The target was aspartate 1-decarboxylase from Bacteria candidate phyla.

Target sequence: MQKIILNSKIHRMLVTNKNINYEGSIEIDKEILDLSNIHEGEMVQVVNLNTGERFETYTIAGKPGSRVCALNGGAARKGEIGDLLLIMSYCIIDLDKIETHKPTILIMGEGNEVKAKK

Starting minibinder sequence: HDEDEDEEAELARQIRETKAHARRVLRALRKLLPRMPEKYRPELREFIQRFQRLEKSDDEETVIRFADALHKVRKFLRRAGFDVSDPAFRGHQ

All structures and binding outcomes described here were predicted by computer, and none was measured experimentally.

The first variant, E61L+K72E+R78V, was predicted to bind much more weakly than the starting design. All three mutations lay in helix 3 of the binder, where Glu61 had formed a salt bridge with target Arg67 and Lys72 another with target Glu110. Leucine could not maintain the former, and glutamate replaced the latter with a pairing of like charges. Val78 also lost the marginal contact that Arg78 had made with target Asn50. Poorer charge complementarity was a plausible cause, although the mutations were not separated. The starting design remained the parent sequence.

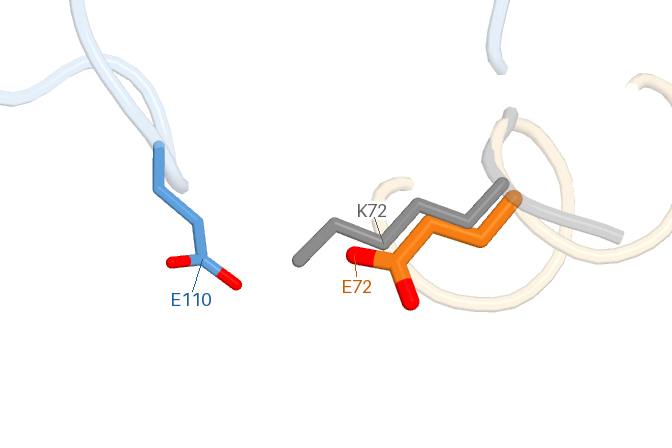
K72E beside target Glu110, with the old side chain in gray, the new one in orange and the target in blue. These views use one predicted model apiece and draw its polar contacts as dashes; the discussion ignores those that don't recur across predictions.

Predicted binding was also far weaker for E61M+A67E+R90H, which was discarded. In the parent sequence, binder Glu61 and the loop residue Arg90 had paired with target Arg67 and Glu80, respectively, while Ala67 in helix 3 had rested against target Leu14 and Thr16. The variant could not be placed reliably on the target, so its contacts were unknown. Removing two charged side chains and forcing a carboxylate into a snug, partly hydrophobic site could each have contributed.

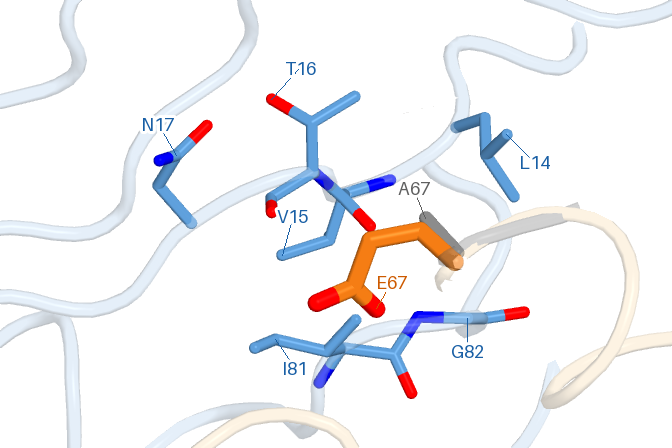
A67E, with the variant superimposed on the earlier pose, among target Leu14, Val15, Thr16, Asn17, Ile81 and Gly82.

R13A+I64L+H92T was predicted to bind more weakly and was not retained. Binder Ile64, in helix 3, had lain against target Thr16, Arg67 and Gly111, and the differently branched leucine no longer reached Thr16. Ala13 in helix 1 lost a glancing contact with target Asn19 and Tyr22, as did Thr92 in the C-terminal loop with target Lys18 and Glu80. Binder Arg90 also gave up its salt bridge to Glu80, although Arg74 and Gly91 of the binder gained hydrogen bonds. These scattered changes did not identify a single cause.

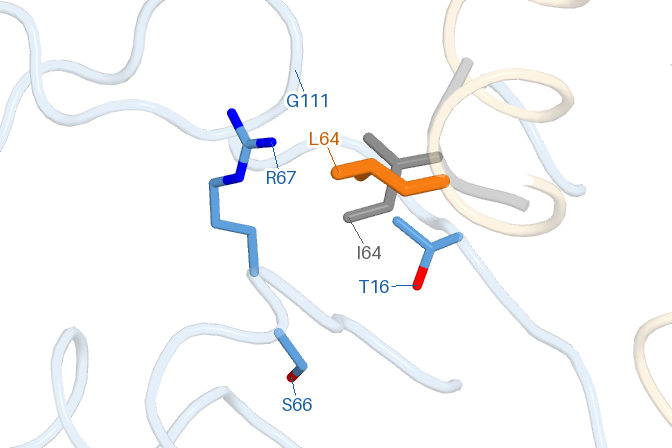
I64L near target Thr16, Ser66, Arg67 and Gly111.

The single mutation Q14I, in helix 1, gave much weaker predicted binding. Both glutamine and isoleucine only grazed target Asn17, and the one other change was a new salt bridge between binder Glu60 and target Lys63. The contacts therefore did not explain the result, and the parent sequence was kept.

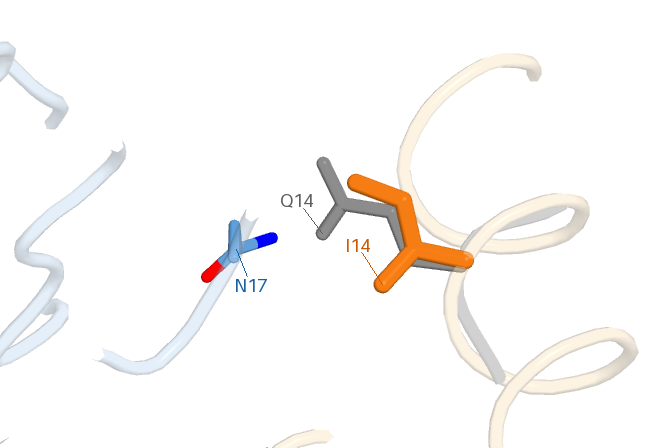
Q14I beside target Asn17.

With R74N, the binder was again predicted to bind far more weakly. From helix 3, Arg74 had hydrogen-bonded to the backbone of target Ile81 and formed a salt bridge with target Asp83. The shorter, neutral asparagine made no persistent contact, and the bridge from binder Arg90 to target Glu80 disappeared as well. New interactions from binder Glu60 and Asp68 evidently did not compensate. This suggested that the site needed the reach and positive charge of arginine, which was retained.

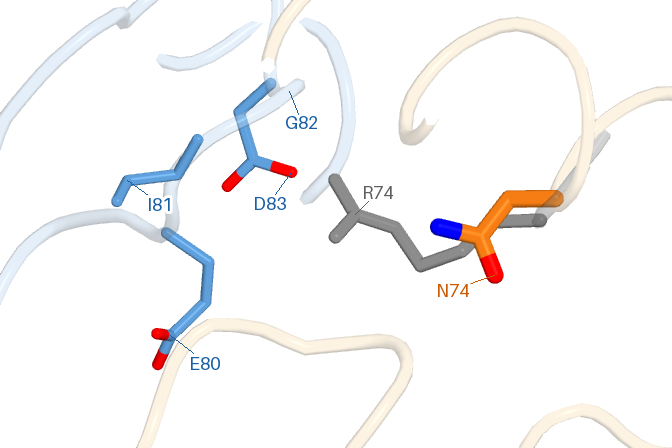
R74N near target Glu80, Ile81, Gly82 and Asp83.

I64V left predicted binding essentially unchanged and was not adopted. Valine preserved the packing of this helix 3 position against target Thr16, Arg67 and Gly111. Like isoleucine, it branches at the beta carbon, and the additional carbon of isoleucine appeared to contribute little.

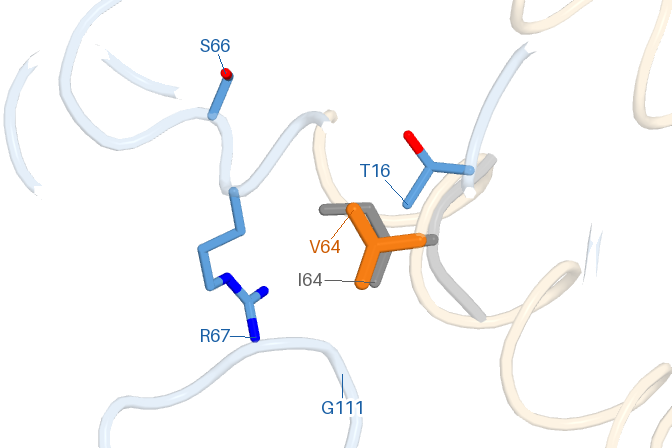
I64V against target Thr16, Ser66, Arg67 and Gly111.

A67L was predicted to bind much more weakly, so alanine stayed in the parent sequence. Its methyl group had fitted against target Leu14 and Thr16, whereas the leucine variant yielded no dependable binding arrangement. Because leucine is also hydrophobic, size was the likely problem: a larger side chain would hold helix 3 away from the target strand. Crowding might likewise have affected the earlier variant with glutamate here.

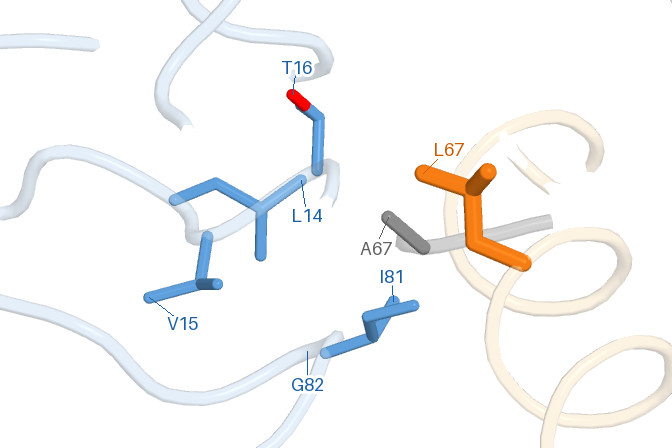
A67L among target Leu14, Val15, Thr16, Ile81 and Gly82.

The combination I64V+V84T+H92N was predicted to bind about as tightly as the parent sequence, which it did not replace. Binder Val64 kept target Arg67 and Gly111 but this time lost Thr16. In the binder's loop, position 84 remained out of contact, and Asn92 brushed only target Lys18. Binder Phe66 and Arg90 lost their packing against target Ile81 and Glu80, respectively, while Arg74 gained a hydrogen bond to the target Gly82 backbone. Since the loss of Thr16 was tolerated here, it was an unconvincing sole explanation for the earlier result with Leu64.

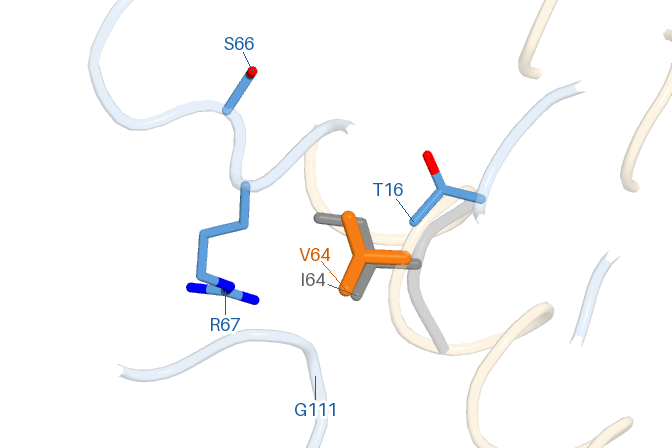
I64V, within the triple variant, near target Thr16, Ser66, Arg67 and Gly111.

Little change in predicted binding followed R90K, and it was not carried forward. Lysine still lay against target Glu80 but did not form the salt bridge that arginine had made from this loop. Meanwhile, the backbone of binder Gly91 hydrogen-bonded to Glu80, and binder Arg74 to the backbone of target Gly82. The bridge thus seemed dispensable, at least when a positive side chain and other polar contacts remained.

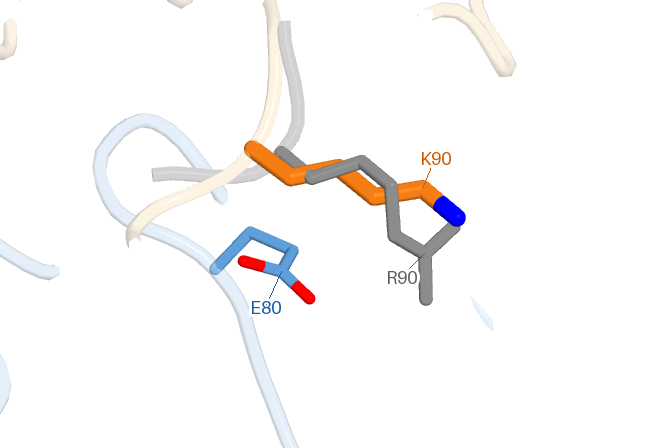
R90K beside target Glu80.

E10K was predicted to bind more tightly and became the new parent sequence. In helix 1, Glu10 had hydrogen-bonded to target Tyr22. Lysine instead packed against that tyrosine and formed a salt bridge with target Glu27, and binder Arg74 added a hydrogen bond to the target Gly82 backbone. The gain probably reflected the charge reversal, which placed a long, positive side chain within reach of an acidic residue that glutamate would tend to repel.

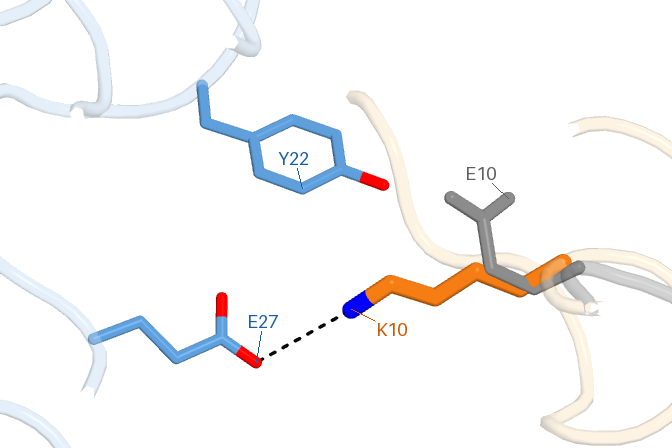
E10K with target Tyr22 and Glu27.

On this new parent sequence, V84T made no appreciable difference to predicted binding and was set aside. Neither valine nor the similarly shaped but polar threonine engaged the target from this loop position. Binder Lys10 and Lys72 lost their packing against target Tyr22 and Glu110, respectively, but their salt bridges persisted, which suggested that charge pairing mattered more for both lysines.

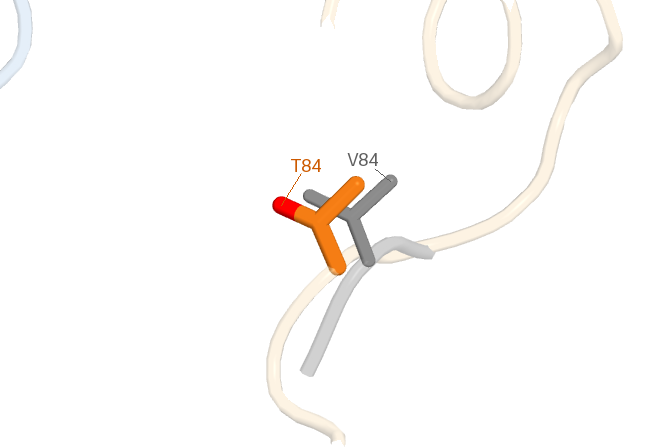
V84T, with no target residue close enough to be drawn.

The E3P variant was likewise predicted to bind about as tightly as the parent sequence and was not kept. Position 3, in the binder's N-terminal loop, had no lasting target contact as either glutamate or proline. The same two lysines again lost their packing without evident cost.

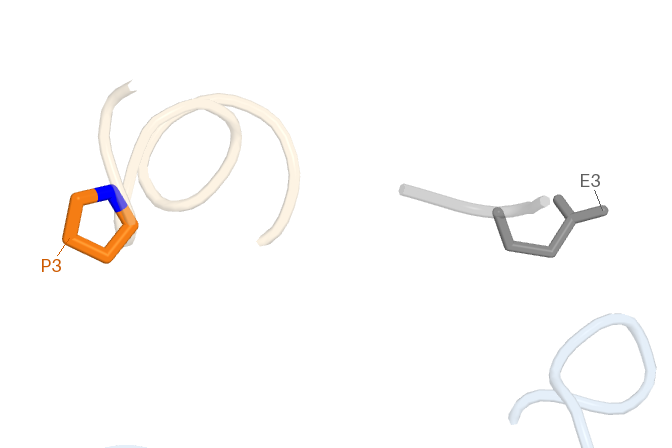
E3P, with the old binder superimposed on the new pose and no target residue near enough to be shown.

Tighter binding was predicted for Q14I+D68V+G91A, which became the parent sequence. In helix 3, Asp68 had placed a negative charge close to target Glu110, and valine kept the packing while removing that likely repulsion. Ile14 now packed against target Asn17, which glutamine had only skimmed. In the C-terminal loop, Ala91 packed against target Lys18 and made a backbone hydrogen bond to target Glu80, where glycine had scarcely touched the target. Binder Val63 also gained contact with target Thr16, while Lys72 lost its packing on Glu110. No single mutation could be credited. Q14I alone had greatly weakened predicted binding in the starting design, so either its effect depended on the surrounding sequence or the accompanying mutations outweighed it.

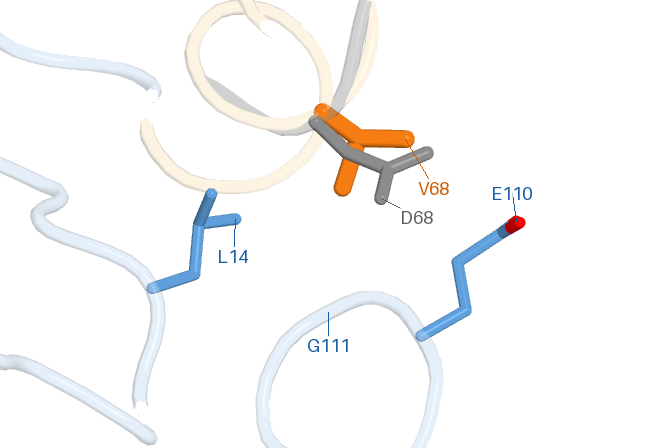
D68V near target Leu14, Glu110 and Gly111.

A67S+H71N+R74N was predicted to bind far more weakly and was rejected. These mutations altered successive turns on one face of helix 3. Ala67 had packed against target Leu14 and Thr16, and His71 had lain against target Leu14, Gly82 and Leu84 while hydrogen-bonding to the Gly82 backbone. Arg74 had engaged the backbone of target Ile81 and Gly82 and the charge of Asp83. No credible placement was obtained for the variant. R74N had already been very damaging alone in the starting design, so the further costs of a polar serine and of losing the histidine ring were uncertain.

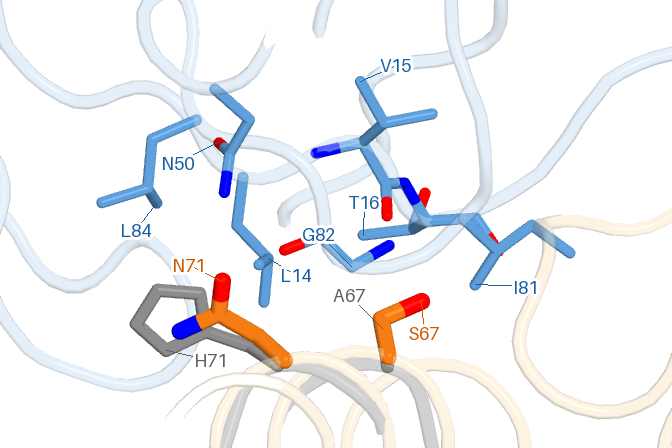
A67S and H71N, with the variant superimposed on the earlier pose, near target Leu14, Val15, Thr16, Asn50, Ile81, Gly82 and Leu84.

For E5S+E60A+Q93M, predicted binding stayed about level, and the parent sequence was unchanged. Binder Glu5, in the N-terminal loop, had hydrogen-bonded to target Tyr22, and Glu60, in helix 3, had paired with target Lys63. The terminal Gln93 had hydrogen-bonded to the backbone of target Lys18 and Ile20 and packed against Asn19 and Ile20. None of the replacements held a steady contact, and binder His71, Arg74 and Ala91 also lost some packing. The mutated residues probably contributed little, as is common for polar contacts at flexible ends or exposed edges, where water competes for the same partners.

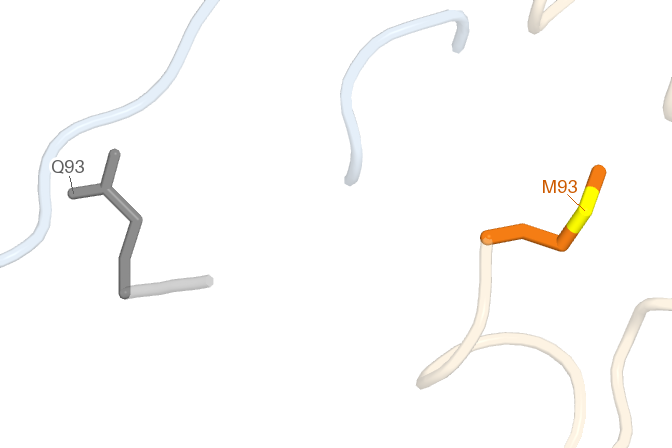
Q93M, with the old binder superimposed on the new pose and no target residue close enough to be drawn.

V73A was predicted to bind neither more tightly nor more weakly to any notable degree, and it was not adopted. Although it lay between binder Lys72 and Arg74 in helix 3, position 73 made no sustained target contact with either side chain, consistent with its facing away from the interface.

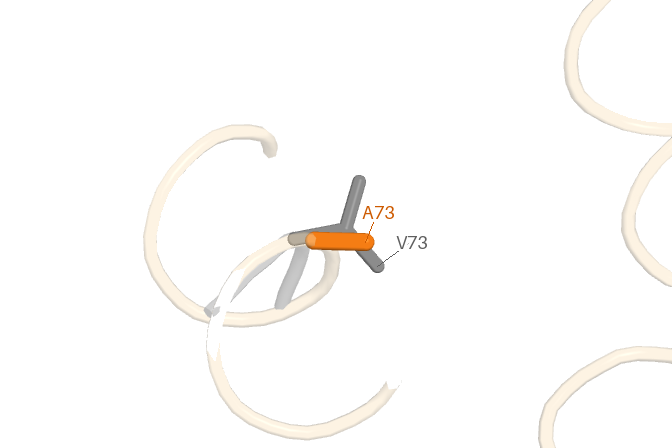
V73A, with no target residue within drawing distance.

E55L also left predicted binding much the same and was not retained. This helix 2 position stayed clear of the target as both glutamate and leucine, so exchanging a charge for a hydrophobic group added no interaction.

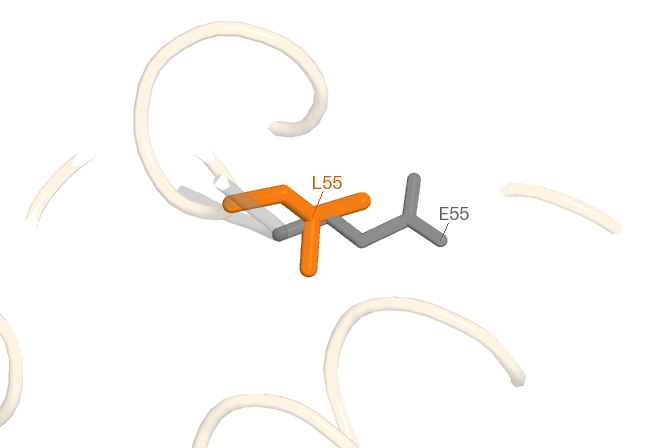
E55L, with no target residue near enough to be shown.

The best design overall was therefore E10K+Q14I+D68V+G91A. It was predicted to bind much more tightly than the starting design, and its interface was modelled with confidence.

Final sequence: HDEDEDEEAKLARIIRETKAHARRVLRALRKLLPRMPEKYRPELREFIQRFQRLEKSDDEETVIRFAVALHKVRKFLRRAGFDVSDPAFRAHQ

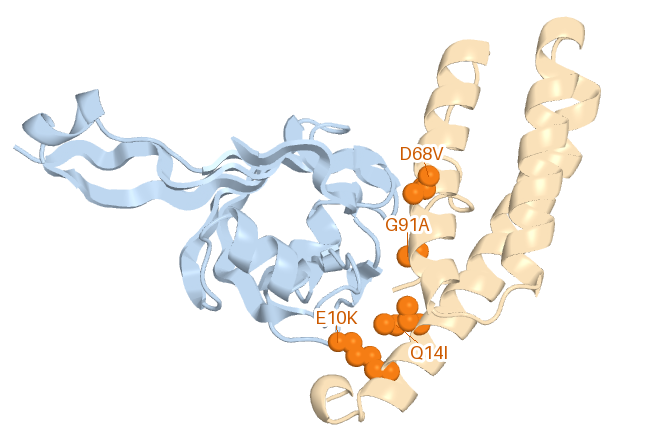
The final complex, with the target in pale blue, the binder in pale orange and the side chains that differ from the start as orange spheres.

Taken together, the predictions favored a binder whose helix 3 lay closely against target Leu14, Thr16 and the stretch from Ile81 to Leu84. This called for a small alanine at binder position 67, isoleucine or valine at 64, and arginine at 74 to reach target Asp83 and the adjacent backbone. Binder His71 occupied the middle of this face, with Phe66 and Leu70 against target Ile81, although none of these three was tested alone. Around this core, the predictions favored complementary charge, most clearly lysine at binder position 10 opposite target Glu27. With support only from combined mutations, they also favored Glu61 opposite target Arg67, Lys72 and a neutral Val68 beside target Glu110, and Ala91 against target Lys18, while Ile14 was favorable only as part of a combination. Binder position 90 accepted arginine or lysine, and positions 3, 5, 55, 60, 73, 84 and 93 tolerated the replacements tried. The features to avoid, according to these predictions, were bulk at position 67, a short neutral side chain at 74, and acidic residues facing target Glu27 or Glu110.